The binder covers a patch where a loop of the target runs beside a helix, mixing small and greasy side chains with a few charged ones. The target is a bacterial tRNA (guanine-N(1)-)-methyltransferase C-terminal domain-containing protein, and the binder is a helical minibinder of 66 residues.

Target sequence: MSSLSIALIHHPVYDKNRQVVATAVTNLDLHDIARAARTYGLFRYYVVTPVKEQQALANRIVGHWQEGWGAGYNPKRKEALSLVRVVPSLDEAVADLSRETGVKPLLVATGAAERTDTIGCPDLAARLARDERPHLLLFGTGWGLTEEVFARADMVLEPIRGYDTYNHLSVRAAAAIIMDRLRGDRGRQG

Starting binder: SEEKEMLKQIMELADLAAEKGNEDALNKLYDYAFQAALMVYTGKFEKYKDEVDKTFDELEKEVENQ

Predicted structure:
């Protein structure tokens, strides 16, 4: 069974006007995605930002919950945040995951827009059950991952489809839904 | 620099909020620090300096009122 990890990318991403920008890390994303990742047994949660002061702050928040008052206050939050790795770029996320698993991961890009040649969640879940290579899910903040990131991906996951054409889930919701579709309890075996 | 000193002050106030157990102020300060760090990185800090100073003063009062 393959390991599954997630990267939340703050740069490069698009803004509303399709300009390539950096976005800010948020405390809510940090906690909520880590909690979801721990719930579904993900291996690592990479927070990808080139902004050194945001890297330092994210690490300080994680460290606060790993020691002293934070650890005693909410030990379950401490456990979830232990999955977090703050890195300056996607390249560094790939390098860290490669080092920890011994194998270069397969990159799975996500997004809300319809794209050609996508893999569905059932097929990806079956792949994870058989394939030994680690998989890294890529989520974009802002208005999504850039074309440069999609070009690097080994696979593109089909978007989550709702009732109609409205498809504007928060990244926290999208990540949780996808984690559940890939690793959730699909009922008792039988 | 003035930019780095402001970020340092925000982080110190967040530590105080954490010591007081003021989670609402702490969450606001963390998110504010992330935003200020982005403003510095993008070269926009000077443009928003007055807003940054006002936001810091408001959060400082909120931490002290606990």

All structures and effects on binding here come from computation, and none has been measured. Each variant is compared with the template, the best design up to that point, and mutations always refer to the binder.

Problem: What does F34W do? In the binder's second helix, F34 nestles among target V25, T26, Q54, L57, A58 and I61, with a backbone hydrogen bond to Q54.

Solution: It is predicted to diminish binding sharply. Tryptophan keeps the same neighbors, and binder E23 gains a salt bridge to target R77, so the contacts don't explain the drop. The larger ring may fit poorly.

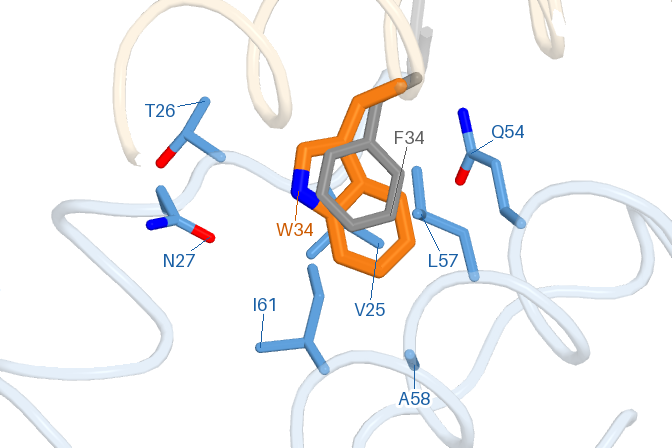
F34W among target V25, T26, Q54, L57, A58 and I61, with the old side chain gray, the new one orange and target residues blue. The close-ups each come from a single predicted structure, whose polar contacts are dashed; only those that persist from model to model count as bonds in the text.

Problem: D15, in the first helix, forms a salt bridge with target R60. How does D15I fare?

Solution: Predicted binding falls. Isoleucine only grazes R60, and a hydrocarbon side chain probably cannot make up for the lost charge pair.

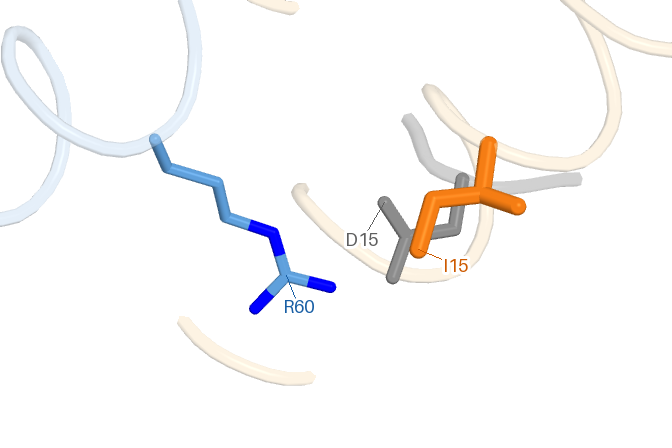
D15I beside target R60.

Problem: What happens when Q35M, L38N and Y41A are combined in the second helix? Q35 brushes target A24, L38 rests on target A22, T23 and A24, and Y41 lies against target P50 and V51.

Solution: The variant is predicted to diminish binding greatly, and it has no reliable modelled placement on the target. Losing the nonpolar surface of leucine and tyrosine is a plausible cause, though the mutations' effects can't be separated.

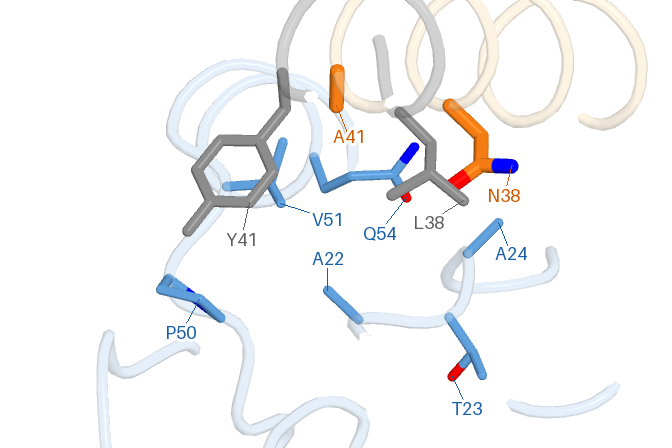
L38N and Y41A near target A22, T23, A24, P50 and V51.

Problem: How about E23D, F34Y and L38I together? E23, in a binder loop, leans on target Y73 and hydrogen bonds to it. F34 sits between the target's loop and helix, and L38 covers that loop.

Solution: Modelled binding declines. D23 merely skims target W65 and W69. Y34 gains a hydrogen bond to target N27 but loses I61, while I38 adds target Q54. Binder L7 and A37 both leave target E53, suggesting a shifted fit that can't be pinned on any one mutation.

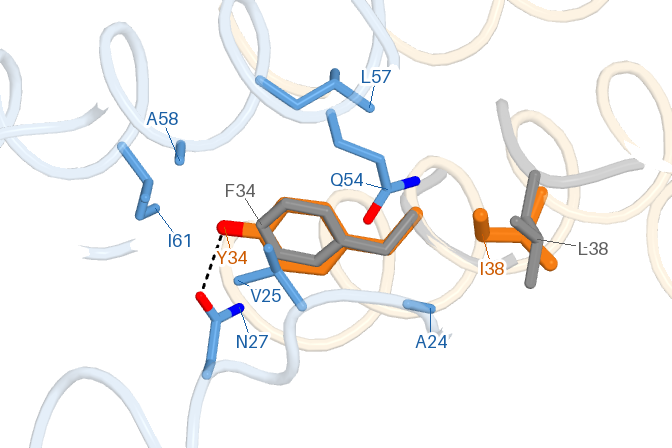
F34Y and L38I with target A24, V25, N27, Q54, L57 and I61.

Problem: What does L38A do alone, at the leucine lying over target A22, T23 and A24?

Solution: A steep loss of binding is predicted, with no trustworthy docked arrangement. Alanine's methyl group is probably too short to cover the loop.

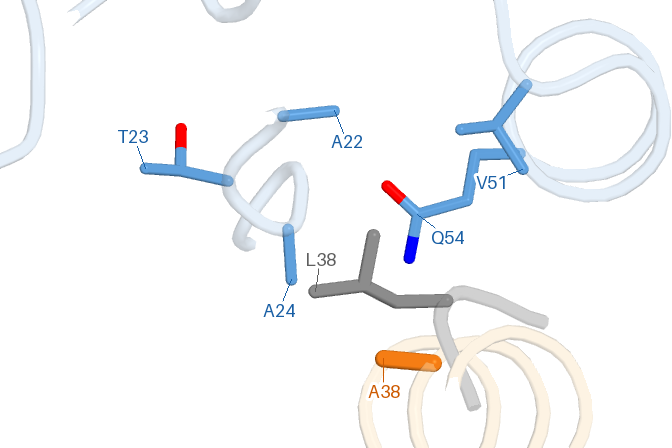
L38A facing target A22, T23 and A24.

Problem: F34 touches both the target's loop, at V25 and T26, and its helix. What comes of F34M?

Solution: Predicted binding holds about steady, and the template stays. Methionine keeps target V25, Q54, L57 and A58 and the backbone hydrogen bond, giving up T26 and I61. A flexible hydrophobic chain apparently serves here about as well as a ring.

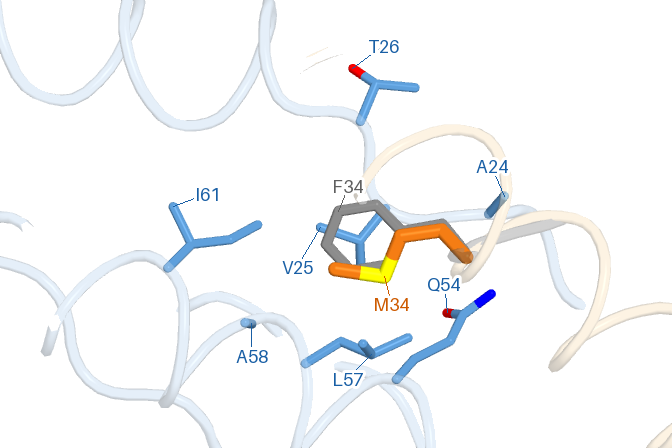
M34 and the original F34 among target V25, Q54, L57, A58 and I61.

Problem: How does L38M compare with the leucine on target A22, T23 and A24?

Solution: It is predicted to leave binding about the same and is not kept. Methionine trades target A22 for V51 and Q54, and binder D15 picks up a hydrogen bond to target H64. Given the alanine result, nonpolar bulk seems to matter more than exact shape.

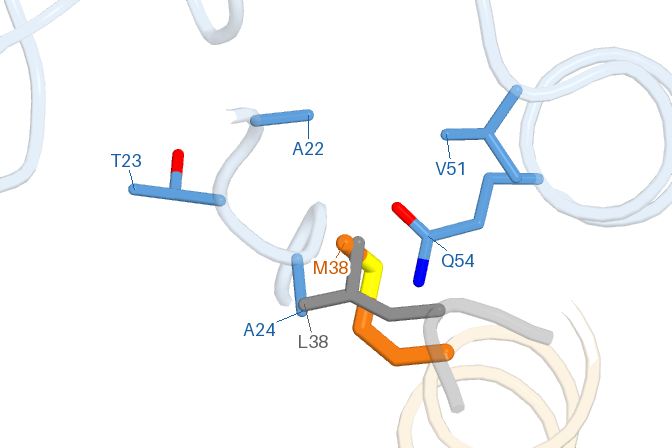
L38M with target A22, T23, A24, V51 and Q54.

Problem: A37, in the second helix, sits against target E53. What is the effect of A37E?

Solution: Computed binding drops heavily, and the complex no longer takes a dependable shape. Glutamate would put a longer, negative side chain beside another negative one, so repulsion and crowding are both likely.

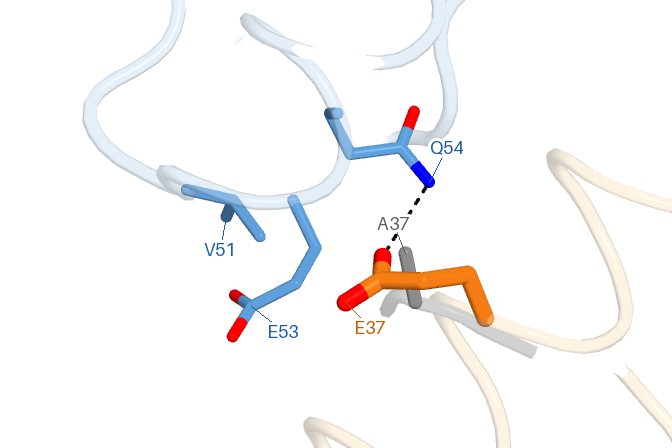
A37E near target V51, E53 and Q54.

Problem: L7, in the first helix, also contacts target E53. What does L7I change?

Solution: Predicted binding hardly moves, so leucine stays. Isoleucine touches target L57 instead, apparently an even exchange between similar hydrophobic side chains.

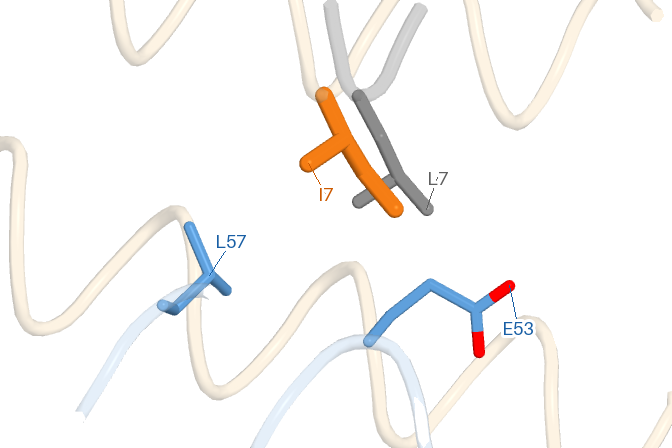
L7I beside target E53 and L57.

Problem: A14, in the first helix, has no lasting contact with the target. How does A14I do?

Solution: It is predicted to boost binding and becomes the template. I14 lightly touches target L57, R60 and H64, and binder A18 now meets H64. The larger side chain may fill spare room along the target's helix.

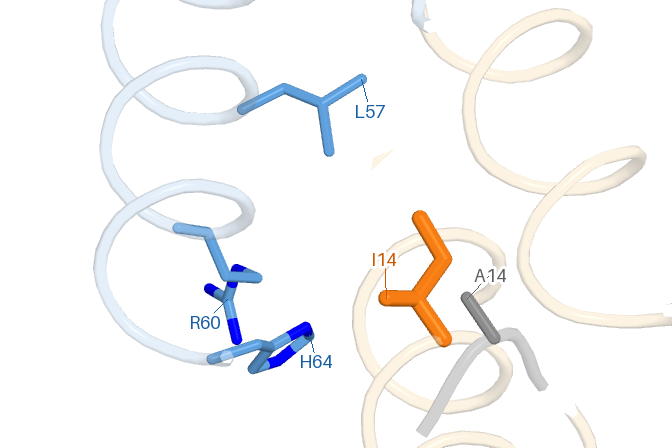
A14I facing target L57, R60 and H64.

Problem: What does L38S do on this template, where the leucine still covers target A22, T23 and A24?

Solution: Serine is predicted to diminish binding severely, leaving no credible binding geometry. Small and polar, it presumably leaves the loop uncovered, as alanine would.

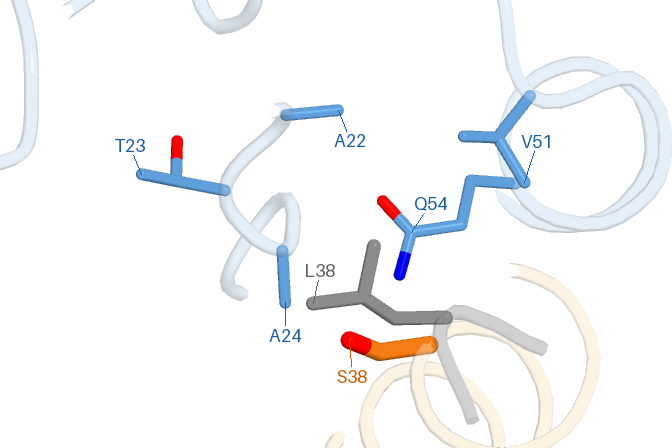
L38S facing target A22, T23 and A24.

Problem: D31, in the second helix, hydrogen bonds to the backbone of target N27. What follows from D31E?

Solution: The prediction is weaker binding. E31 makes no persistent contact, and binder Y30 loses its packing with target H64. The charge is unchanged, so the extra carbon probably carries the carboxylate out of position. Backbone partners offer little flexibility to compensate.

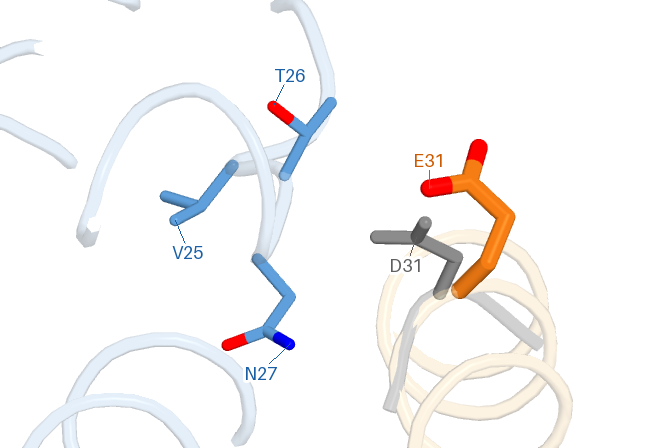
D31E near target V25, T26 and N27.

Problem: What about N27P, Y30F and T42Q, all in the second helix? Binder N27 hydrogen bonds to the target's own N27. Y30 touches target N27, I61 and H64, with a hydrogen bond to H64, and T42 has no stable contact.

Solution: Together they are predicted to boost binding, and all enter the template. F30 now lies against target L57, R60 and I61, P27 grazes target N27 and Q42 brushes target A22, while binder A18 leaves H64. Hydrophobic packing may outweigh the lost hydrogen bonds, and proline may suit the start of a helix, but no single mutation can claim the gain.

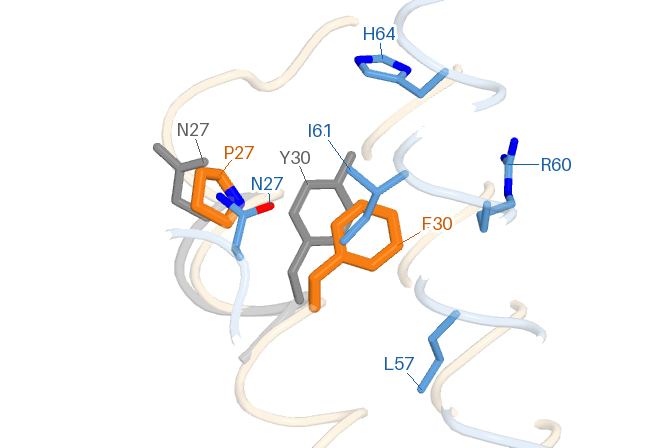
Y30F and N27P with target N27, L57, R60, I61 and H64.

Problem: The binder's loop residue E23 now rests on target W69. How does E23A fare?

Solution: Modelled binding weakens. Alanine has no steady contact, suggesting that glutamate's reach or charge is useful at this edge of the site.

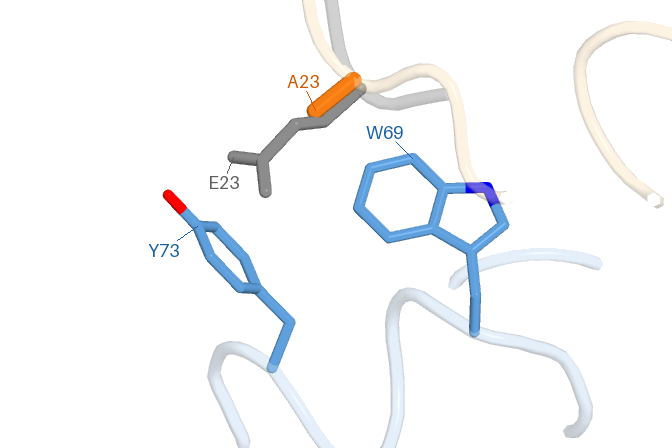
E23A near target W69 and Y73.

Problem: F30 spans target L57, R60 and I61. What does F30L do?

Solution: It is predicted to diminish binding. Leucine keeps target I61 and gains N27 but loses L57 and R60. Binder A33 also loses target L57, although Y41 picks up target P50. Leucine likely covers less of the helix than a flat ring does.

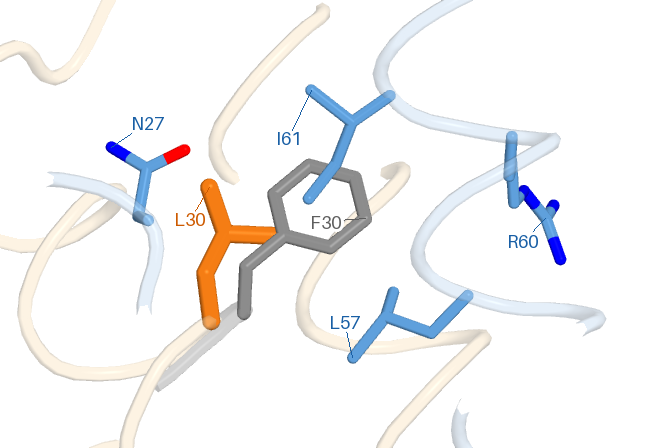
F30L with target N27, L57, R60 and I61.

Problem: And F30M, replacing the same ring on target L57, R60 and I61?

Solution: Here the predicted loss is large. Methionine retains only I61. Unlike position 34, position 30 seems to need the breadth and rigidity of an aromatic side chain.

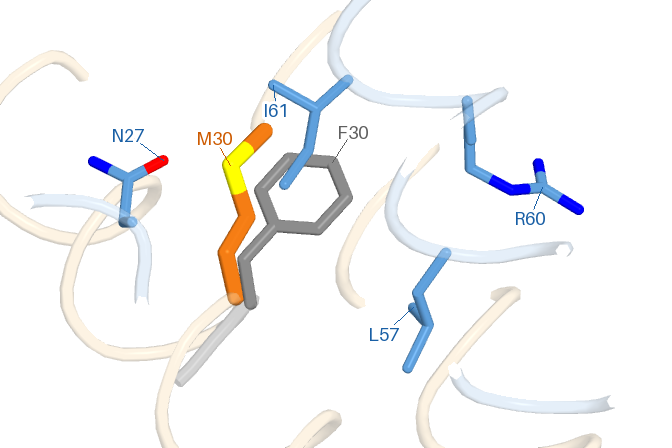
F30M with target N27, L57, R60 and I61.

Problem: A33, in the second helix, touches target L57. What is the result of A33Y?

Solution: Predicted binding rises, and this variant becomes the template. Y33 lies across target E53 and L57. Binder I14 settles onto target L57, F30 trades target R60 for N27, and Q35 meets target A24, while A37 leaves target E53. The ring probably buries helix surface that alanine left exposed.

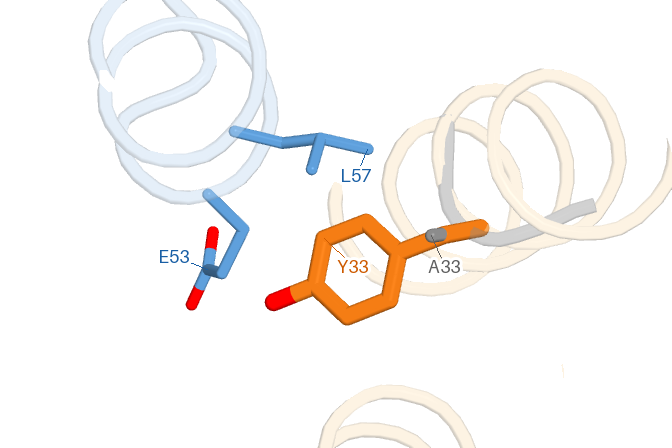
A33Y against target E53 and L57.

Problem: What do F30Y, Q42T and E46K do together? F30 contacts target N27, L57 and I61, Q42 skims target A22, and E46, in the third helix, has no regular contact.

Solution: Binding is predicted to stay about level, so the template stands. Y30 keeps the same partners, neither T42 nor K46 engages the target, and binder M11 loses target L57. Either ring appears acceptable at position 30, though the combined effects could cancel.

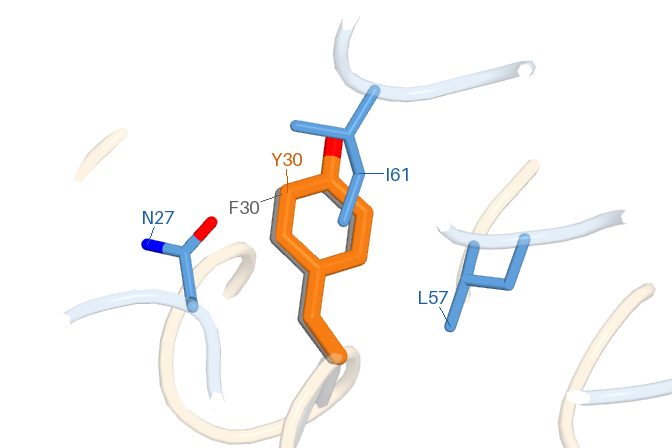
F30Y with target N27, L57 and I61.

The best design overall is the A33Y variant, which also carries A14I, N27P, Y30F and T42Q. It has a confidently modelled interface and is predicted to bind far better than the starting design.

Final binder: SEEKEMLKQIMELIDLAAEKGNEDALPKLFDYYFQAALMVYQGKFEKYKDEVDKTFDELEKEVENQ

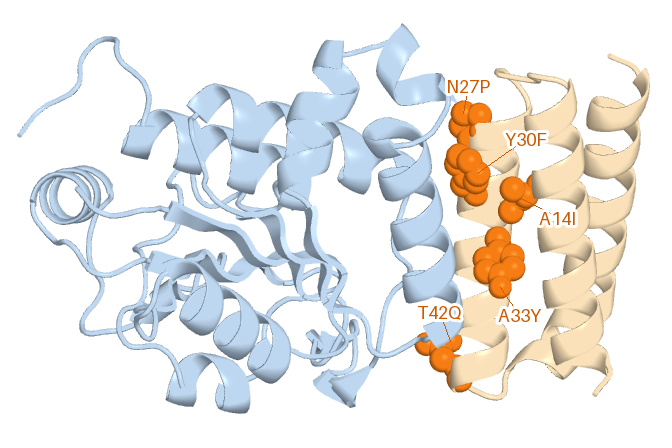
The final complex, with the target pale blue, the binder pale orange and side chains that differ from the start shown as orange spheres.

The predictions favor a binder that lays one helix between the target's A22–T26 loop and its E53–I61 helix. Binder position 34 takes phenylalanine or methionine, and position 38 needs a sizable nonpolar side chain, such as leucine or methionine. Around target L57, they favor aromatic rings at binder positions 30 and 33 and isoleucine at 14. Binder Y41 covers target P50 and V51, though it was never changed alone.

Among the polar residues, the predictions favor keeping binder D15 for target R60, D31 for the backbone of target N27, and E23 at the rim. They argue against tryptophan at binder position 34, alanine or serine at 38, leucine or methionine at 30, and glutamate at 31 or at 37, next to the target's E53.